# Substitutions in a helical minibinder against a Clostridiaceae HNH endonuclease

Target, an HNH endonuclease from Clostridiaceae (possibly a single domain of it): MYYCEICGKKADIHHIIHRSQGGLDFPLNYKYLCQEHHRGKNGPHKCPEIDLKYKLELQSKLLTLLHKRYYTTQELYSILNITNNSLKRLTKKMKLYKEGYQKDDIIFCLMGDYFYTYEMLEDLKLEHLVLKLSW

Starting binder, 78 residues: SKARRKLYRKRRKAYLKHKRETIRELNKYRAVLEFVAENGLEDDPAGIAAINRTRAANMKAFPKFLKARKLLYALNSR

Predicted structure:
Amino acid sequence: MYYCEICGKKADIHHIIHRSQGGLDFPLNYKYLCQEHHRGKNGPHKCPEIDLKYKLELQSKLLTLLHKRYYTTQELYSILNITNNSLKRLTKKMKLYKEGYQKDDIIFCLMGDYFYTYEMLEDLKLEHLVLKLSW
Amino acid sequence: SKARRKLYRKRRKAYLKHKRETIRELNKYRAVLEFVAENGLEDDPAGIAAINRTRAANMKAFPKFLKARKLLYALNSR
Repeated sequence: MYYCEICGKKADIHHIIHRSQGGLDFPLNYKYLCQEHHRGKNGPHKCPEIDLKYKLELQSKLLTLLHKRYYTTQELYSILNITNNSLKRLTKKMKLYKEGYQKDDIIFCLMGDYFYTYEMLEDLKLEHLVLKLSW
Repeated sequence: SKARRKLYRKRRKAYLKHKRETIRELNKYRAVLEFVAENGLEDDPAGIAAINRTRAANMKAFPKFLKARKLLYALNSR
């Protein structure tokens, strides 16, 4: 039984990086949310700001967790608790260096071949201000 | 390295360039609006010209930012 991380009600699994976005099966990619906080108007499916905040949280956790420059396949398996199928898909997408797989490649792939930035949260504010003042 | 990462970096560079330009031109426009209001220059031809010039510069910069942002964000949607 899963419980909502926000309110404690019965929850479903939300995939922070969706499978359609290249999301893989590892625990950090999951967030447990009730129907309202998952699919309601202030949830990640309907609110782009909330979706982006959860993606930034995941990316930040990965940056903290992966402090070395290079990782072996076995290290990634152990550190991420990633499924064997997802690990195979992850490593297939990356160049293998002598030292292992490179940190920035790993995070880029785990985030769905993308990097999220806090400046993206500011984009909504900037757009509103320009439209208000100039348009 | 992967073609997608190279494309991401290229589009992010253009996005940041046009975002910075939009912010810079918006700040110039806001400063002119504030100066005109503070000094009662709303009907002064030089004040009007300054407002129009800085507004036009911001209106020119903003669509470039929106285009660059659209291209960068499209990489996320697959």

The site is a largely helical surface near the target's C terminus. It includes an acidic stretch (E119, E122, D123, E127), with D105, F108, Y114 and F115 before it in the sequence and hydrophobic residues (L129, V130, L131, L133) after it. The binder has two helices and initially lacks a reliably modelled position on the target.

All structures and binding outcomes here are predictions, with no measured affinities behind them. Each mutant is made from and compared with the working design, the best sequence up to that point. Substitutions are always in the binder.

## F62Q

F62 lies in helix 2, and its contacts cannot be assigned in the uncertain starting complex. Replacing it with glutamine is predicted to be deleterious. The mutant also lacks a dependable placement. Losing a large hydrophobic side chain may matter, but no contacts establish this.

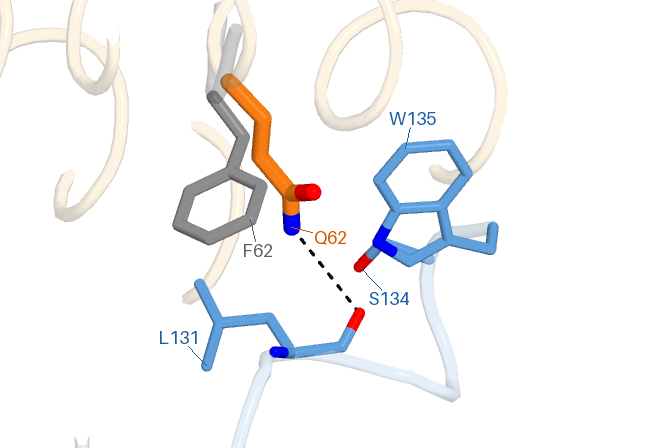
F62Q near target L131, S134 and W135, with the old binder laid onto the new pose, the old side chain gray, the new one orange and target residues blue. Only one of the repeated predictions is pictured each time, with dashes for its possible hydrogen bonds; some don't hold up in repeat predictions, and the text doesn't count them.

## N58L

N58, about a turn earlier in helix 2, likewise has no assignable partners. Leucine here is expected to enhance affinity, and N58L enters the working design. The binder now adopts a defined pose, with L58 against target V130. Exchanging a polar amide for a hydrocarbon of similar size probably gives this hydrophobic part of the target a better partner.

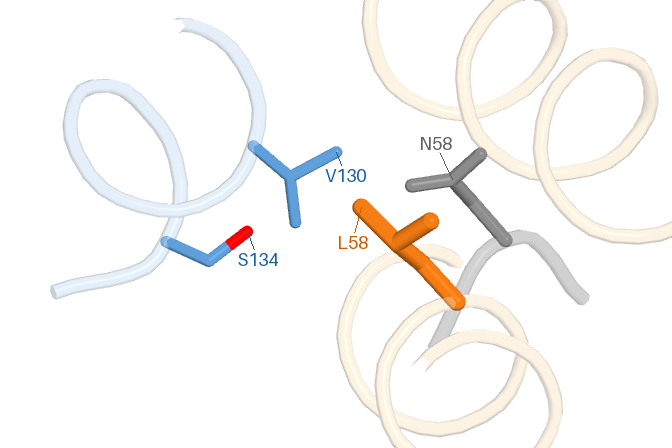
N58L with target V130 and S134.

## H18D + A37D

Both positions lie in helix 1, and neither touches the target consistently. The double substitution is predicted to be neutral and is not kept. Neither aspartate finds a stable partner, which probably explains the tolerance. Elsewhere, binder R12 gains a salt bridge to target E119, and binder R78 loses a hydrogen bond to the backbone of target Q21.

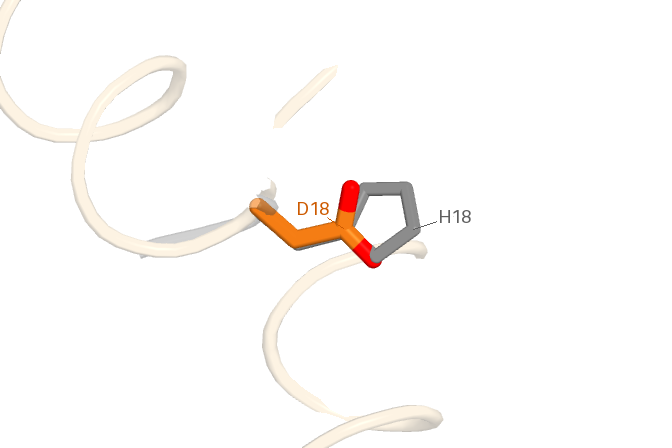
H18D, with no target residue near enough to draw.

## R69A + Y73W

In helix 2, R69 rests against target D123 and forms a salt bridge with E127, while binder Y73 contacts target M120 and hydrogen-bonds to D123. The mutant is predicted to bind far more weakly. It no longer has a reliable pose. Alanine removes a charge that complements the acidic stretch, and tryptophan adds bulk while removing a hydroxyl. Either or both could be responsible.

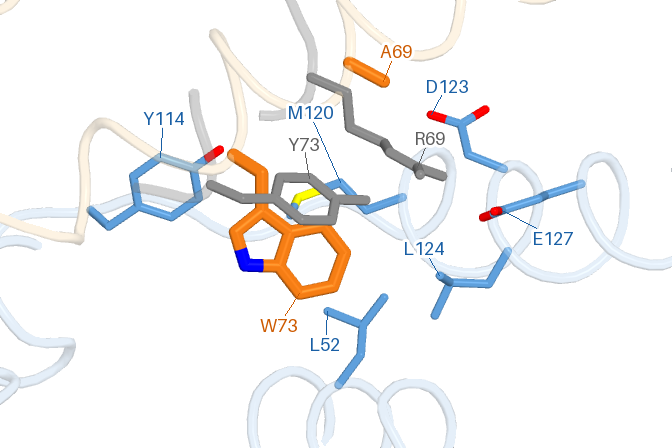
R69A + Y73W with target residues including Y114, M120, D123 and E127.

## I51T

I51, in helix 2, has no lasting contact with the target. Predicted affinity is essentially unchanged with threonine, and the working design stays as it is. T51 also has no steady partner, consistent with a position outside the interface.

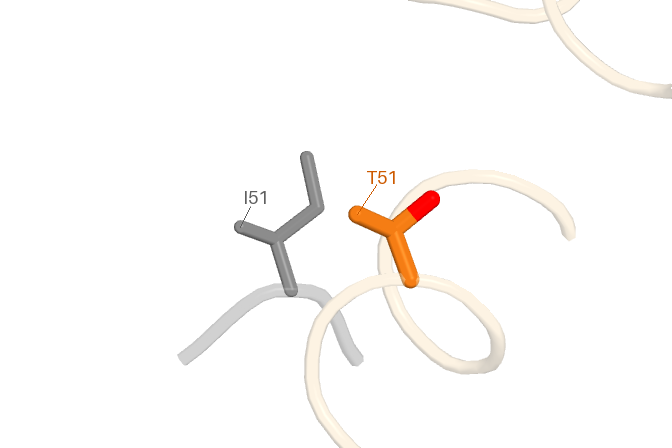
I51T, with no target residue within drawing range.

## K28A

K28 sits in helix 1 without a regular target partner. Shortening it to alanine is expected neither to help nor to hurt, and the change is not adopted. A28 stays out of the interface too, so the lysine's charge appears dispensable. The hydrogen bond from binder R78 to target Q21 again disappears without evident cost.

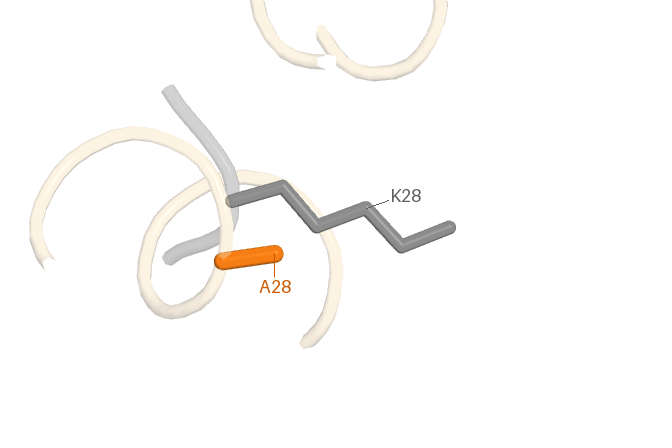
K28A, with no target residue close enough to show.

## K28A + Y73R

This mutant combines K28A, away from the interface, with replacement of Y73, which contacts target M120 and hydrogen-bonds to D123. The pair is predicted to be neutral and is not carried forward. R73 only grazes target Y114, M120 and D123. Binder R12 and R30 gain contacts with target E119 and L129, while binder N76 and R78 lose theirs with target Y116 and Q21. These shifts may offset one another, and tyrosine does not appear essential at position 73.

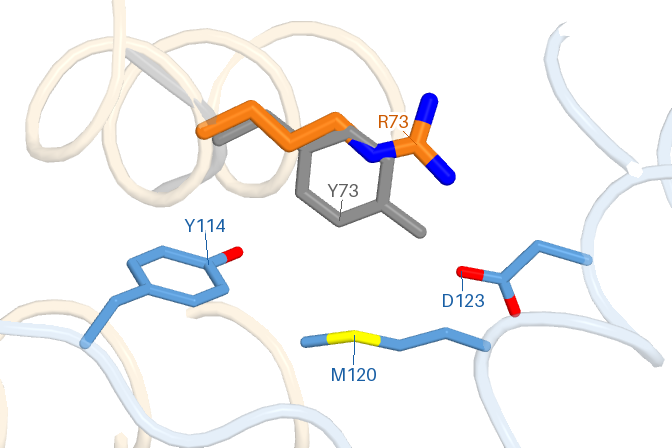
Y73R with target Y114, M120 and D123.

## Y29H + I51T

Y29, in helix 1, lies against target L133 and hydrogen-bonds to its backbone, whereas binder I51 has no steady partner. Predicted affinity rises sharply, and both substitutions join the working design.

H29 makes the same kinds of contact as the tyrosine, and T51 remains unengaged. Along helix 1, however, R12 gains a salt bridge to target E119, binder Y15 meets that same glutamate, and binder L33 reaches target L133. Binder R4 and R5 release target D113 and D104. Because I51T alone is neutral, Y29H is the likelier cause, although the two may cooperate. The smaller ring may let helix 1 settle more closely along the target.

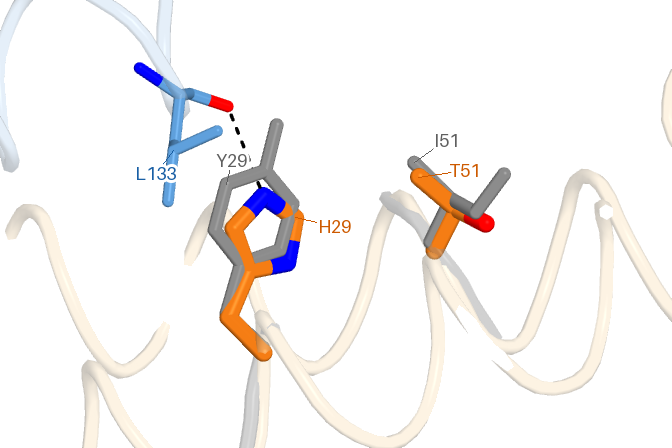
Y29H + I51T with target L133, the old binder superposed on the new pose.

## H29Y + R30M

H29 and its neighbor R30 both touch target L133, and the histidine also hydrogen-bonds to its backbone. Restoring tyrosine while introducing methionine is expected to reduce affinity greatly. The local contacts survive, but the pose shifts. Binder Y15, L33 and F62 lose contact with target E119, L133 and L131, respectively, while binder R4 and R5 regain their earlier partners. This partial reversal suggests that position 29 influences how the helix sits, though R30M may contribute.

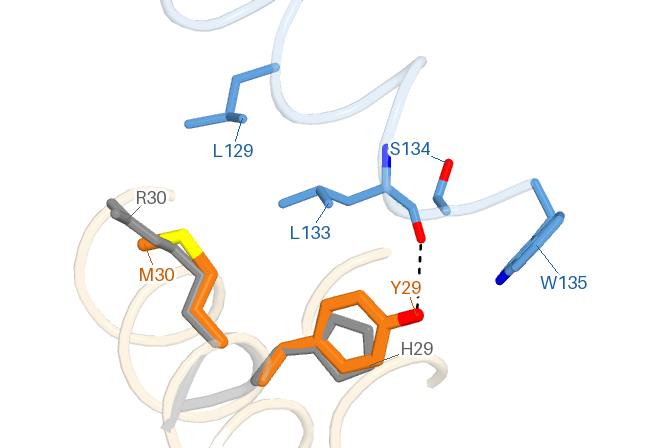
H29Y + R30M with target L129, L133, S134 and W135, the old binder overlaid on the new pose.

## R55L + R69G

Both arginines belong to helix 2: the first touches target S134, and the second contacts target D123 and pairs with E127. Predicted affinity holds about level, and neither substitution is retained. L55 still meets target S134, while G69 has no steady partner. Binder L66 and Y73 add packing against target E127 and D123, perhaps compensating. Tolerance of glycine points toward Y73W as the problem in R69A + Y73W, although the backgrounds differ.

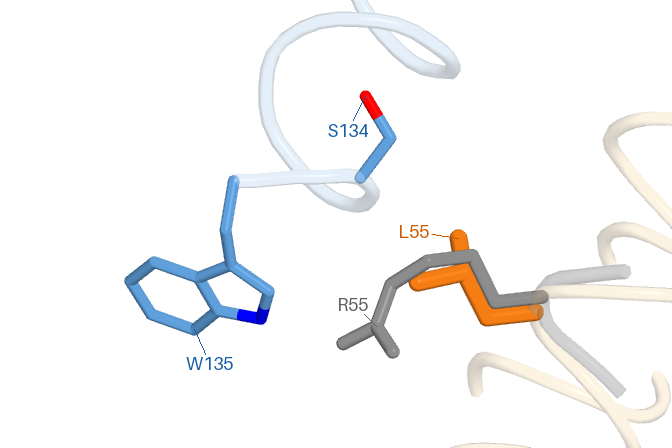
R55L with target S134 and W135.

## Y15F + R78E

Y15, in helix 1, lies across target E119 and D123 and hydrogen-bonds to the latter. The binder's terminal R78 forms a salt bridge with target D105 and leans on F108. Changing both is expected to hurt binding. F15 keeps only the packing with target D123, and E78 merely brushes target F108. The missing hydroxyl and a negative charge near target D105 are both plausible costs, which this mutant cannot separate.

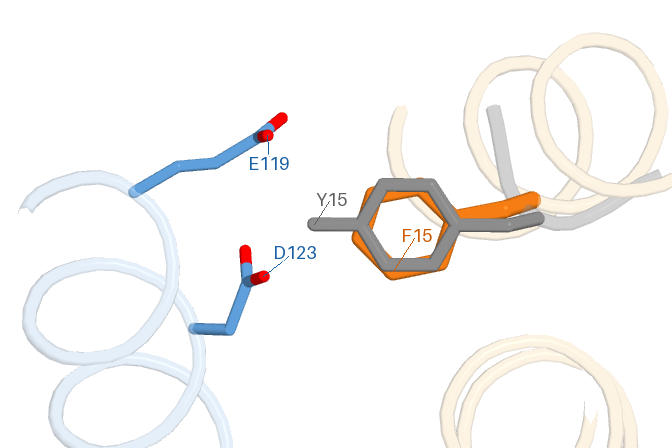
Y15F with target E119 and D123.

## R12I

R12, in helix 1, forms a salt bridge with target E119. Isoleucine is predicted to be strongly deleterious. I12 makes only glancing contact with target T117 and M120, and the binder shifts, bringing its R4 back to target D113. Binder Y15 leaves target E119, and binder Y73 and N76 lose backbone hydrogen bonds to target Y114 and F115. The salt bridge probably helps hold the whole binder in register.

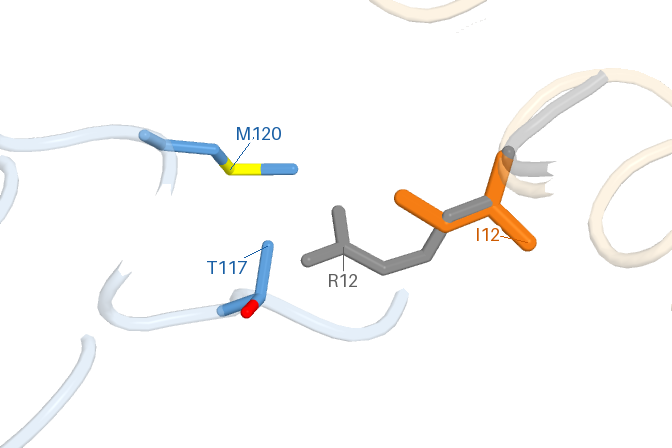
R12I with target T117 and M120, the old binder laid onto the new pose.

## R12M + N76V

R12 pairs with target E119. Binder N76, at the end of helix 2, nestles against target Y114 and F115 and hydrogen-bonds to the F115 backbone through both its side chain and its main chain. Predicted affinity falls steeply when both are replaced. M12 has no consistent partner, and V76 retains only packing with target Y114. Nonpolar side chains apparently cannot stand in for these polar ones, though this mutant alone does not apportion the loss.

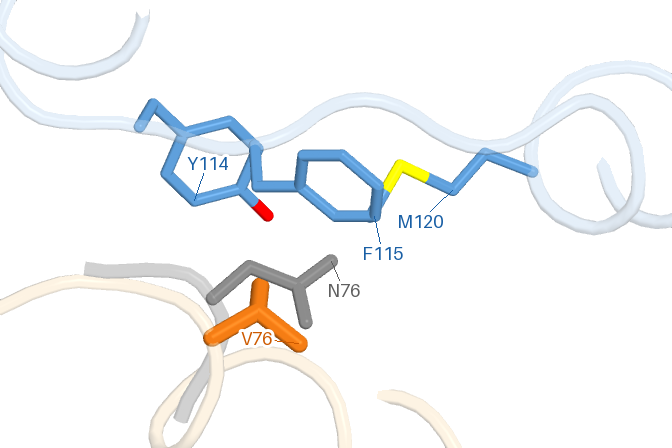
N76V in the double mutant, with target Y114, F115 and M120.

## N76V

Here only N76, the partner of target Y114 and F115, is replaced. The mutant is predicted to bind more weakly, though the loss is smaller than with R12M included, implying that R12M carries its own cost. V76 again loses target F115, and the backbone of binder Y73 loses its hydrogen bond to target Y114. Valine has no side-chain amide, and its branching may also disturb the backbone at the helix end.

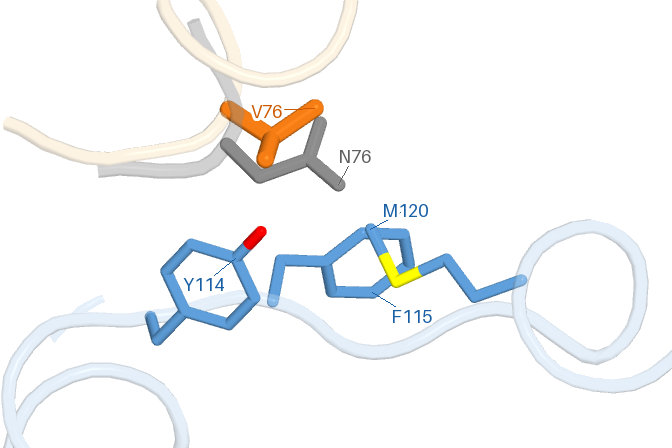
N76V alone, with target Y114, F115 and M120.

## F62L + S77V

In the working design, F62 spans target E127, V130 and L131, while S77 in the binder's terminal loop touches target Y114. The pair of substitutions is expected to reduce affinity substantially. No trustworthy pose remains, so new contacts cannot be assigned. Leucine may fill the phenylalanine's space poorly, in line with F62Q, but valine could also disrupt the loop.

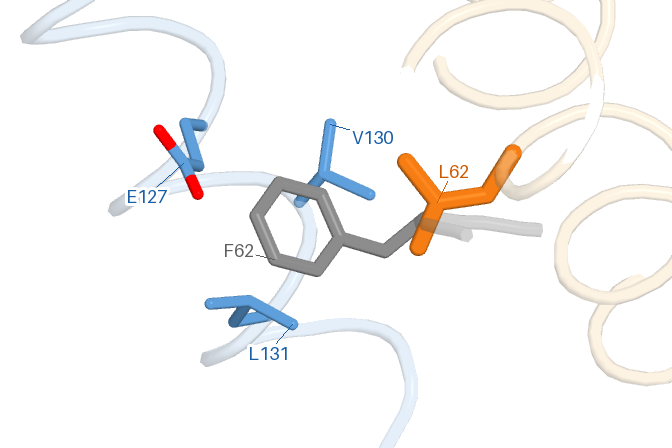
F62L with target E127, V130 and L131.

## I23V + N76D

I23, in helix 1, contacts target L126, and binder N76 engages target Y114 and F115. This mutant is predicted to bind much more weakly. V23 still reaches target L126. D76 touches target Y114 and M120 but loses the hydrogen bonds to F115, and the bond between binder Y73 and target Y114 also disappears. Aspartate resembles asparagine in shape, but its charged side chain cannot donate a hydrogen bond. That fits the N76V result, although I23V may add to the loss.

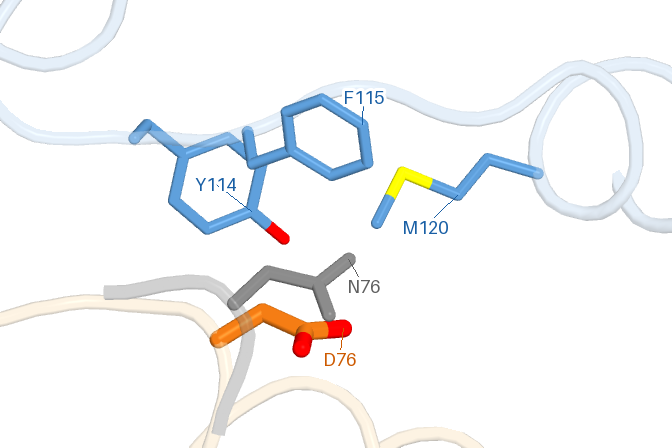
N76D with target Y114, F115 and M120.

## Final design: Y29H + I51T + N58L

The best design overall carries these three substitutions. It has a confidently modelled interface and is predicted to bind far more tightly than the starting binder.

Final sequence: SKARRKLYRKRRKAYLKHKRETIRELNKHRAVLEFVAENGLEDDPAGIAATNRTRAALMKAFPKFLKARKLLYALNSR

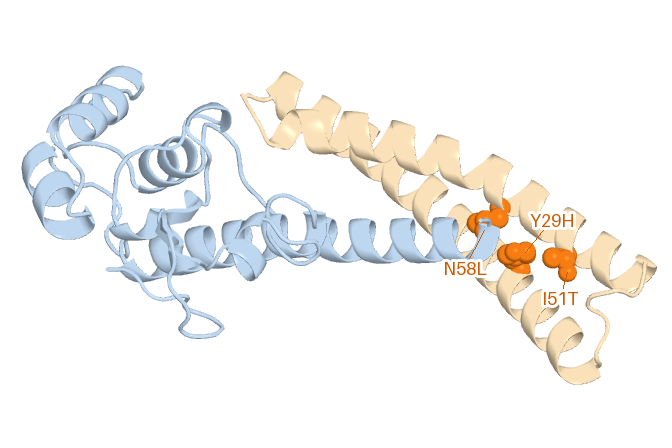
The final complex, with the target pale blue, the binder pale orange and the side chains of Y29H, I51T and N58L as orange spheres.

## What the predictions favor

Around target L126 to L133, the predictions favor nonpolar packing. Leucine at binder position 58 has the most direct support, and both mutants that replace F62 fare worse. Binder I23, L26, L33 and F65 extend this surface, although none is tested alone. At position 29, histidine appears preferable to tyrosine, probably because of how it seats helix 1.

Against the acidic stretch, the models favor arginine at binder position 12, paired with target E119, over isoleucine or methionine. Binder Y15 and K19 supply a hydroxyl and a positive charge to target D123. Not every modelled contact is needed: R55, R69 and Y73 of the binder can each be replaced in some combination without a clear predicted loss.

At the binder's C terminus, asparagine is preferred at position 76 for hydrogen bonding to the backbone of target F115, and binder R78 complements target D105. The predictions argue against removing the charge at binder position 12 or the amide at 76. Less certainly, because these changes occur only in pairs, they also disfavor tryptophan at 73, loss of the hydroxyl at 15 and an acidic residue at 78.